Designing a minibinder against an Actinomycetota single-stranded DNA-binding protein

The target was a single-stranded DNA-binding protein from Actinomycetota.

Target sequence: MNDIITTVIGNAVTDVSLRVTSAGTSVASFRIASNSRRFDKSTSSWIDQEPSYLSITAWSQLAENVALSVHKGQPLVVTGKLKVRQWQDEDKSGTNVEIDAIAIGHDLNRGTSEFTKVKRVSEFYEQDPWMNEASDTEINAA

Starting binder sequence: QPSLSYAELRRIAMRRYRRARRRGGSPQEALIAIVRFMRAFARKQAGAGPKELEKFSKEANKLLEELQRIAQEEERRQQ

The predicted pose of the binder on its target:
Amino acid sequence: MNDIITTVIGNAVTDVSLRVTSAGTSVASFRIASNSRRFDKSTSSWIDQEPSYLSITAWSQLAENVALSVHKGQPLVVTGKLKVRQWQDEDKSGTNVEIDAIAIGHDLNRGTSEFTKVKRVSEFYEQDPWMNEASDTEINAA
Amino acid sequence: QPSLSYAELRRIAMRRYRRARRRGGSPQEALIAIVRFMRAFARKQAGAGPKELEKFSKEANKLLEELQRIAQEEERRQQ
């Protein structure tokens, strides 16, 4: 009940890594960089501020959609559950800022995108002796 | 329940990836089809203990990493 919901606007700075958990859930991850600029009235110019880097994680159907849609460099809006994790190695420590994504979209202030409704994937499979029971539609309904 | 070696998993996944590509699927669509196959296979491992599922997941993800590199390379070649 005390989740920290936040929104970041930025660019993907890695490609999407897609994985499957031992429970059979898709998970996708990538990093986003958020840069801000402010106008400096004294010089009449925009000043770049140091970027913030966040790790983005997406689950289940969102993970698969992200893997199809998001590429390095693309402008994004990400909203989700913020987690700030401390990590420690033998000689080093640091802080990782993570978002467990609820929604991800392309930033239409920066360009256009083409929307495709999610399709069932049965047309890409053939029957296999080891997979001769149900279609992927039944398996993916979870 | 049959256990698949990494080599068997790789052979099946590569065959299914190439088949999806020949049927007109994009590299990324073919990759997603393999992810869904692996998810379905993992779920059918009912009765497998946590160690067996963890081992399968590790091997599956090693293979997915390879397939992602292949899919990214093929995507760059598309015109």
């Amino acid at each position: 009940m005390n989740d920290i919901i936040t929104t970041v606007i930025g660019n993907a700075v890695t490609d999407v890594s897609l994985r499957v958990t031992s429970a059979g859930t898709s998970v996708a991850s990538f990093r986003i960089a958020s840069n801000s600029r402010r106008f400096d009235k004294s010089t009449s110019s925009w000043i770049d501020q140091e970027p913030s880097y966040l790790s983005i994680t997406a689950w289940s159907q969102l993970a698969e959609n992200v893997a199809l849609s998001v590429h390095k460099g693309q402008p994004l809006v990400v909203t989700g559950k913020l987690k700030v994790r401390q990590w420690q190695d033998e000689d080093k420590s640091g802080t990782n800022v993570e978002i467990d994504a609820i929604a991800i979209g392309h930033d239409l202030n920066r360009g256009t995108s083409e929307f495709t409704k999610v399709k069932r994937v049965s047309e890409f499979y053939e029957q296999d002796p080891w997979m001769n029971e149900a279609s992927d539609t039944e398996i993916n309904a979870a | 329940q049959p256990s698949l070696s990494y080599a068997e998993l790789r052979r099946i996944a590569m065959r299914r990836y190439r088949r999806a590509r020949r049927r007109g699927g994009s590299p990324q669509e073919a990759l997603i089809a393999i992810v869904r196959f692996m998810r379905a296979f993992a779920r059918k491992q009912a009765g497998a203990g946590p160690k067996e599922l963890e081992k399968f997941s590790k091997e599956a993800n090693k293979l997915l990493e390879e397939l992602q590199r292949i899919a990214q390379e093929e995507e760059r070649r598309q015109q």

All structures and effects on binding described here were computed rather than measured, and may be mistaken.

The first variant, G25F, was predicted to leave binding about the same as in the starting design. The binder's loop glycine had made no lasting contact, whereas the phenylalanine lay against target F124 and the binder shifted its position. The aromatic pairing brought no evident gain, and the change was dropped.

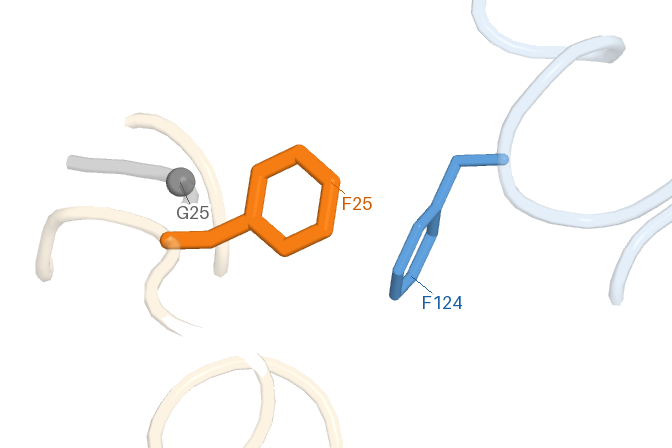
G25F is shown near target F124, with the old side chain in gray, the new one in orange and target residues in blue. Here and below, any dashes link polar atoms that lie close in one sampled model; only those that persist from model to model count as bonds in the text.

V35L, in the binder's second helix, was also expected to make little difference. Valine had touched target L18, and the longer leucine reached target S26 and E64 as well. However, binder R39 lost its hydrogen bond to the backbone of target G24, which may have offset the added packing. Valine stayed.

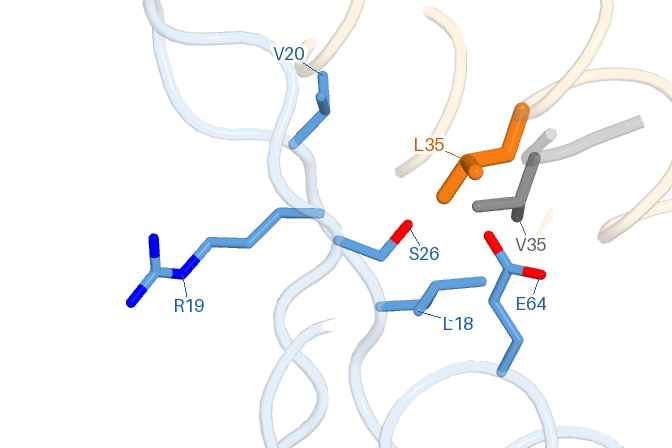
V35L is shown with target L18, V20, S26 and E64.

A42M was predicted to improve binding. Alanine, farther along the second helix, had only grazed target S22 and G24, while methionine settled against both. A long, flexible side chain probably suited this loop of small residues by filling space that alanine left open. Binder R19 also gained a salt bridge to target E133. This became the best design so far.

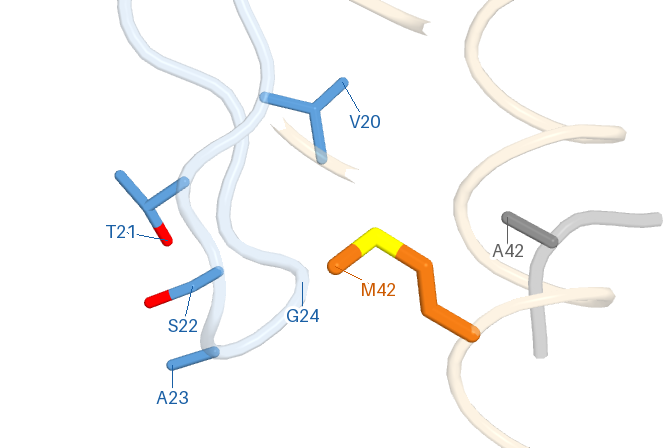
A42M is shown beside the target stretch from V20 to G24.

L53F and N61T, both in the third helix, were together expected to give a much weaker binder. Binder L53 had lightly touched target S22, and binder N61 had rested against target R19 while hydrogen-bonding to the backbone of target V20. The shorter threonine may have been unable to make that bond, or the phenylalanine may have crowded the loop. The variant could not be placed reliably on the target, so neither idea could be checked, and it was discarded.

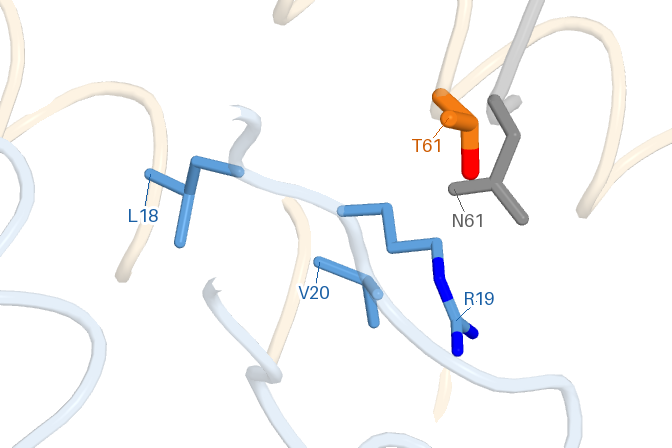
The site of N61T is shown with target L18, R19 and V20.

The pairing of R16K with Q28R was expected to help. In the first helix, binder position 16 merely traded a faint contact with target D136 for one with E133. In the second, Q28 had leaned on target L68, and arginine kept that contact while hydrogen-bonding to target H71 and the backbone of A67 and V70. Arginine is well suited to the exposed carbonyls at the end of a helix, making it the likelier contributor, though it was not tested alone. Both changes were carried forward.

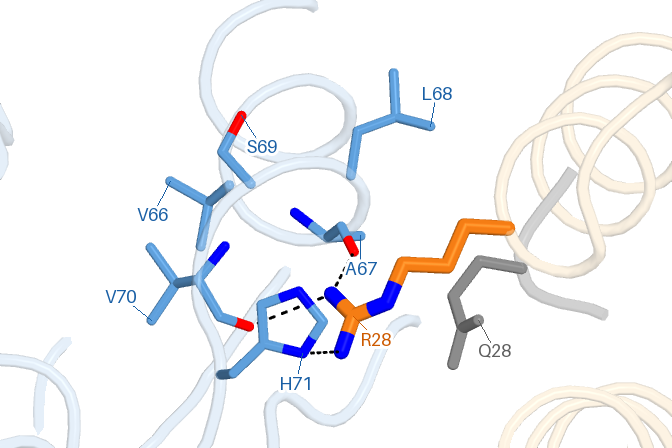
Q28R is shown with target A67, L68, V70 and H71.

Combining K16R, R39A and Q68G was predicted to be harmless. Binder R39 had formed a salt bridge with target E64 and a hydrogen bond to the G24 backbone, but alanine only rested against G24. Glycine gave up binder Q68's hydrogen bond to the backbone of target L18, and R16 found no stable partner. Binder L31 gained contact with target L18, yet the contacts did not readily explain why so much could be spared. The variant was not adopted.

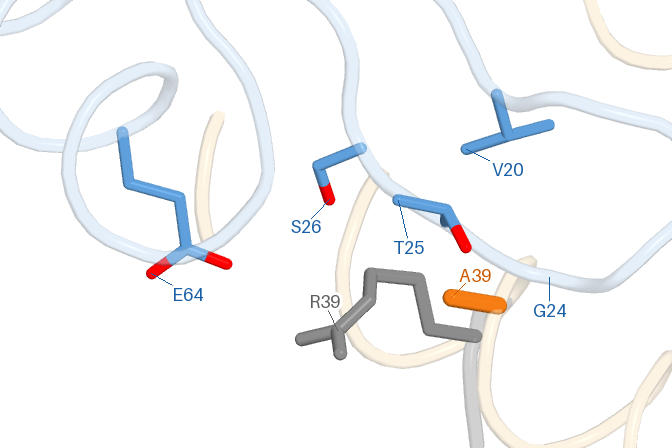
R39A is shown with target V20, G24, S26 and E64.

K16R with F41Y left predicted binding essentially unchanged. The binder's arginine skimmed target S135, T137 and N140 in place of E133, and tyrosine in the second helix lay against target I139 just as phenylalanine had. Both changes preserved the basic chemistry of their positions, and neither was kept.

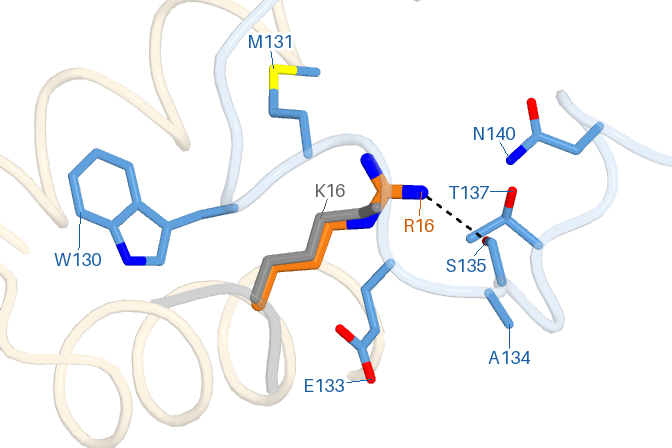
K16R is shown with target E133, S135, T137 and N140.

S57F, L64M and Q68L, along the third helix, were predicted to impair binding severely. Phenylalanine touched target S22 as serine had, methionine lost binder L64's contact with target R19, and leucine could not replace binder Q68's backbone hydrogen bond. Binder M42 also came away from target G24. Since the Q68 bond had been dispensable earlier, its loss alone seemed an unlikely cause, and these nonpolar side chains may simply have fitted the target's strand and loop poorly. The variant was set aside.

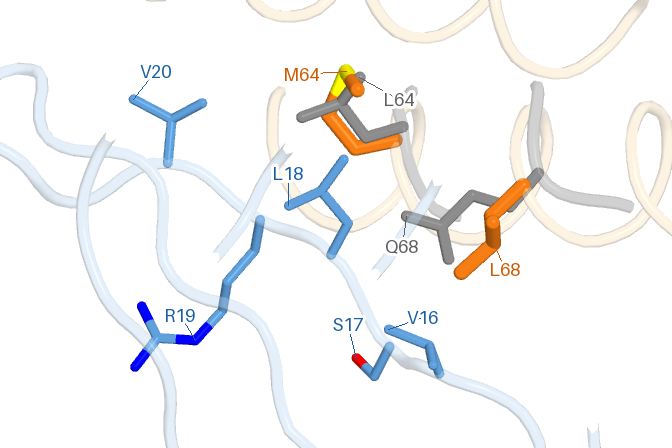
Q68L and L64M are shown along target V16 to V20.

K44I was expected neither to help nor to hurt. Neither side chain at this second-helix position held a lasting contact with the target. Elsewhere, binder Q68 gained a hydrogen bond to the backbone of target V16, while binder R43 lost one to G24. Lysine was retained.

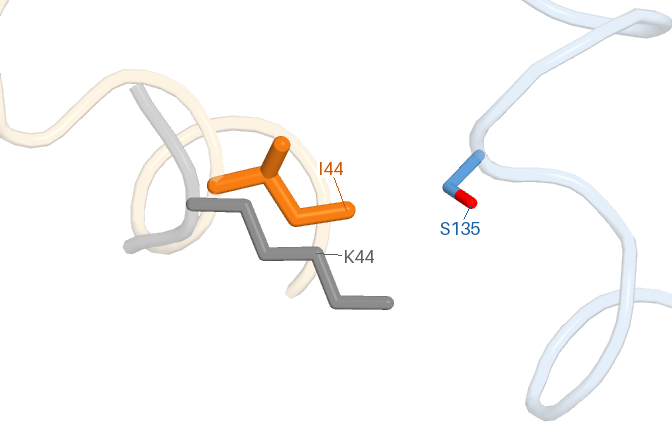
K44I is shown with target S135.

S3E with A33R had no clear predicted effect. Binder position 3, in the opening loop, stayed clear of the target. In the second helix, arginine reached where alanine had not, forming a salt bridge with target D128 and lying against W130. An exposed charge pair may gain little over contact with water, which could explain the result. Neither change was carried forward.

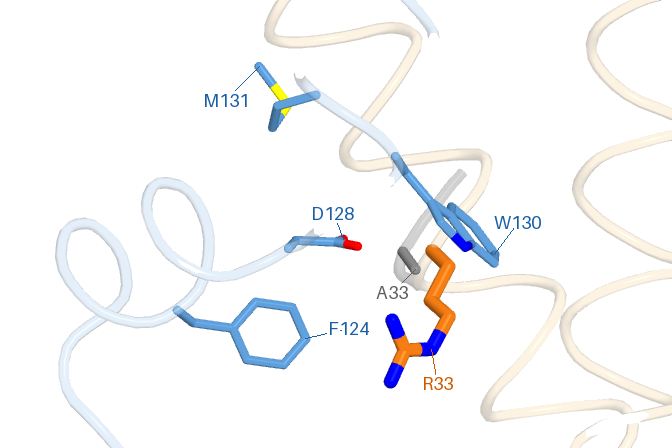
A33R is shown with target D128, W130 and M131.

R19I together with Q68Y was expected to hurt. In the first helix, isoleucine lost binder R19's slight contact with target E133 and removed a positive charge near an acidic stretch. Tyrosine hydrogen-bonded to the backbone of target V16 but gave up glutamine's hold on L18. Either could have been responsible, and new polar contacts from binder R28 and Q72 to target D15 apparently did not compensate. The variant was dropped.

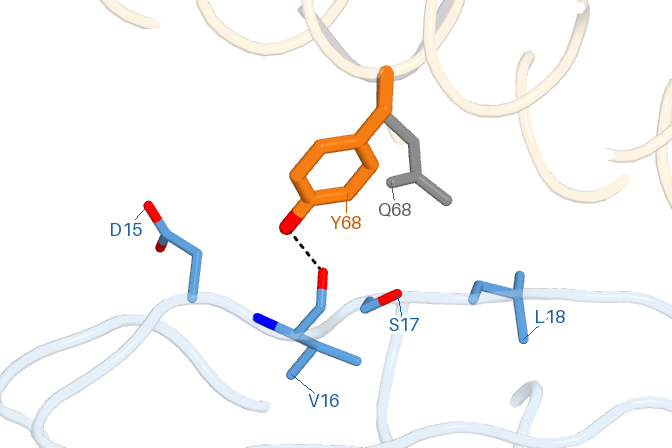
Q68Y is shown with target D15, V16, S17 and L18.

With P2M, E29Q and V35L, the design was expected to be a stronger binder. Methionine in the opening loop met target N140 and A142, where proline had had no partner. Glutamine in the second helix left a faint contact with target L68 to lie against W130, and leucine again spanned target L18, S26 and E64. The binder shifted, its K16 pairing with target E138 and its R23 engaging P129 and W130, while its R39 and M42 loosened around G24.

V35L had been neutral alone, so the gain probably involved the other changes, perhaps through a closer fit to the target's acidic tail once a negative charge was gone. All three entered the best design so far.

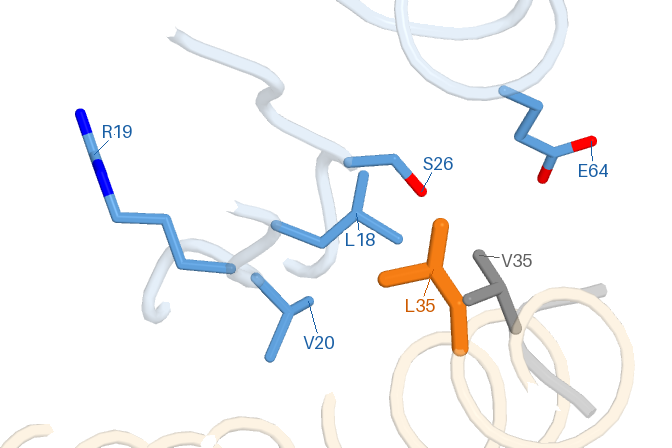
V35L is shown with target L18, V20, S26 and E64.

A33I and M38A, both in the second helix, were predicted to be helpful. Binder A33 had only brushed target M131, whereas isoleucine lay against W130 and E133. Alanine sat more closely against target V20 than the larger methionine had, suggesting that a small residue let the helix seat better. Some contacts were lost, including binder R23's hydrogen bond to the backbone of target P129. The changes were not separated, and both were kept.

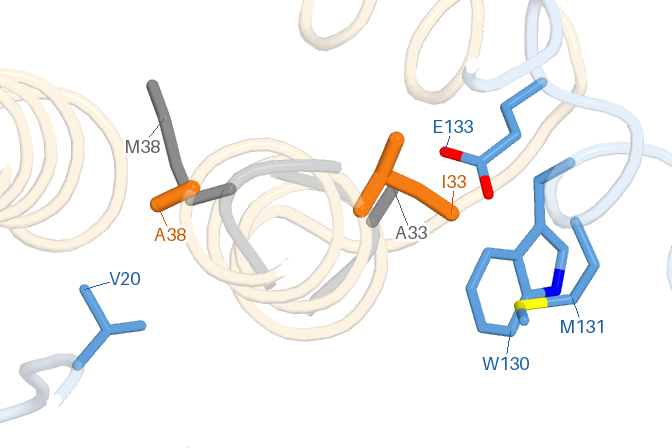
A33I and M38A are shown with target V20, W130, M131 and E133.

Predicted binding held steady with I33L, K44A and S57E. Leucine preserved the contact with target W130 and exchanged E133 for M131. Alanine nearly lost the contact that binder K44 had by then formed with target I139, while glutamate fitted against target T21 and S22. Small gains and losses may have cancelled, and the best design so far was unchanged.

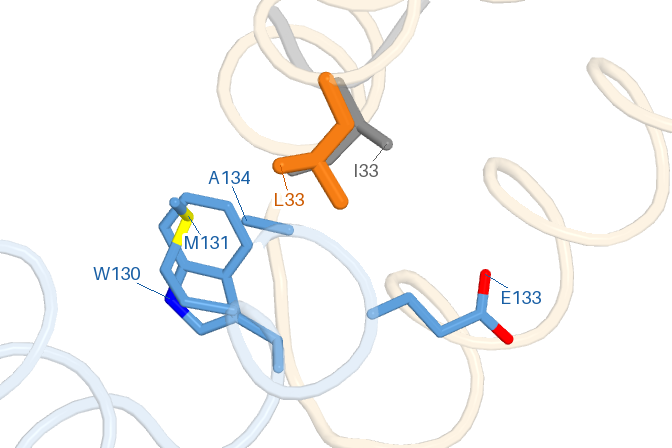
I33L is shown with target W130, M131 and E133.

I33R with L64V was likewise predicted to be harmless. The binder shifted, arginine made no lasting contact, and valine moved from target R19 and V20 to L18. Losing isoleucine's contact with target W130 at no apparent cost suggested that it was not essential, and that M38A may have mattered in the earlier gain. Neither change was adopted.

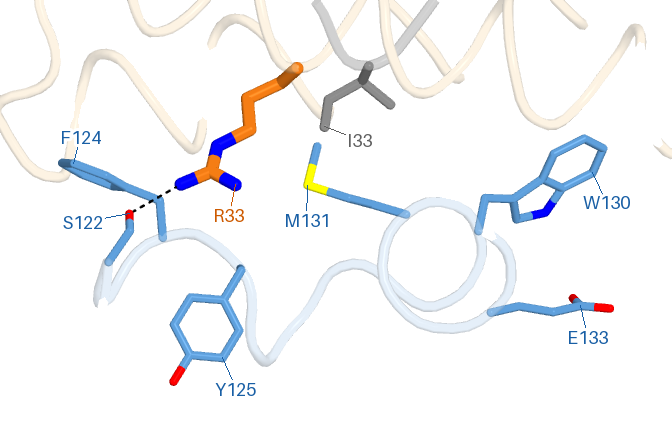
I33R is shown with target F124, W130, M131 and E133.

R15H and R43Y were expected to yield a weaker binder. Histidine in the first helix could not maintain binder R15's salt bridge with target E138, and tyrosine in the second lost binder R43's hydrogen bond to the backbone of target G24. Binder R39 also lost its salt bridge to target E64. Removing positive charge facing this acidic target was a plausible cause, though neither change could be singled out. Both arginines stayed.

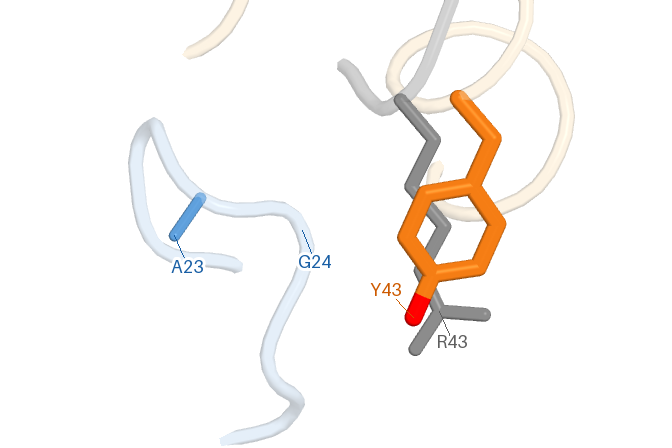
R43Y is shown with target A23 and G24.

The best design overall carried P2M, R16K, Q28R, E29Q, A33I, V35L, M38A and A42M. It was predicted to bind far better than the starting design, with a confidently modelled interface.

Final binder sequence: QMSLSYAELRRIAMRKYRRARRRGGSPRQALIIILRFARAFMRKQAGAGPKELEKFSKEANKLLEELQRIAQEEERRQQ

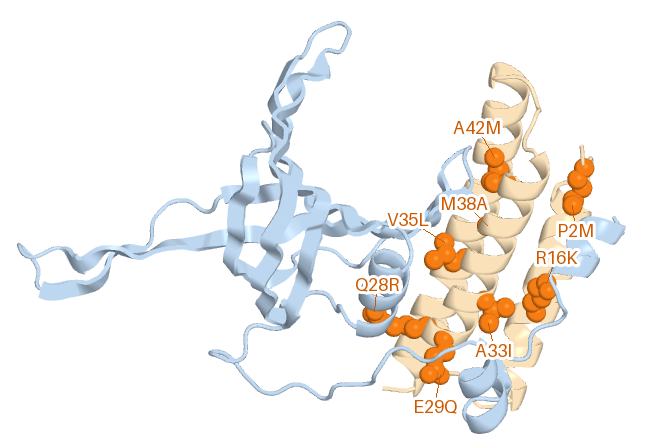
The final complex is shown with the target in pale blue, the binder in pale orange and the changed side chains as orange spheres.

The predictions favored a largely nonpolar face on the binder's second helix, with L31, I32, L35 and a small A38 covering target L18, V20 and L68. Methionine at binder position 42, against target S22, was the only change that helped in isolation. Around that face, they favored binder R28 hydrogen-bonding near target H71, R43 reaching the G24 backbone and R36 pairing with E64. Along the target's tail, the favored design placed binder R15 and K16 beside E138, R23 and a neutral Q29 against W130, and M2 and F37 against I139. Binder positions 33, 39 and 44 appeared more forgiving.

The predictions also favored keeping the third helix as it began, with binder N61 and Q68 hydrogen-bonding to the target backbone from V16 to V20. Variants that put bulky aromatics on this helix, or replaced binder R15 and R43 together, were expected to bind less well, although each carried several changes and no single one was shown to be the cause.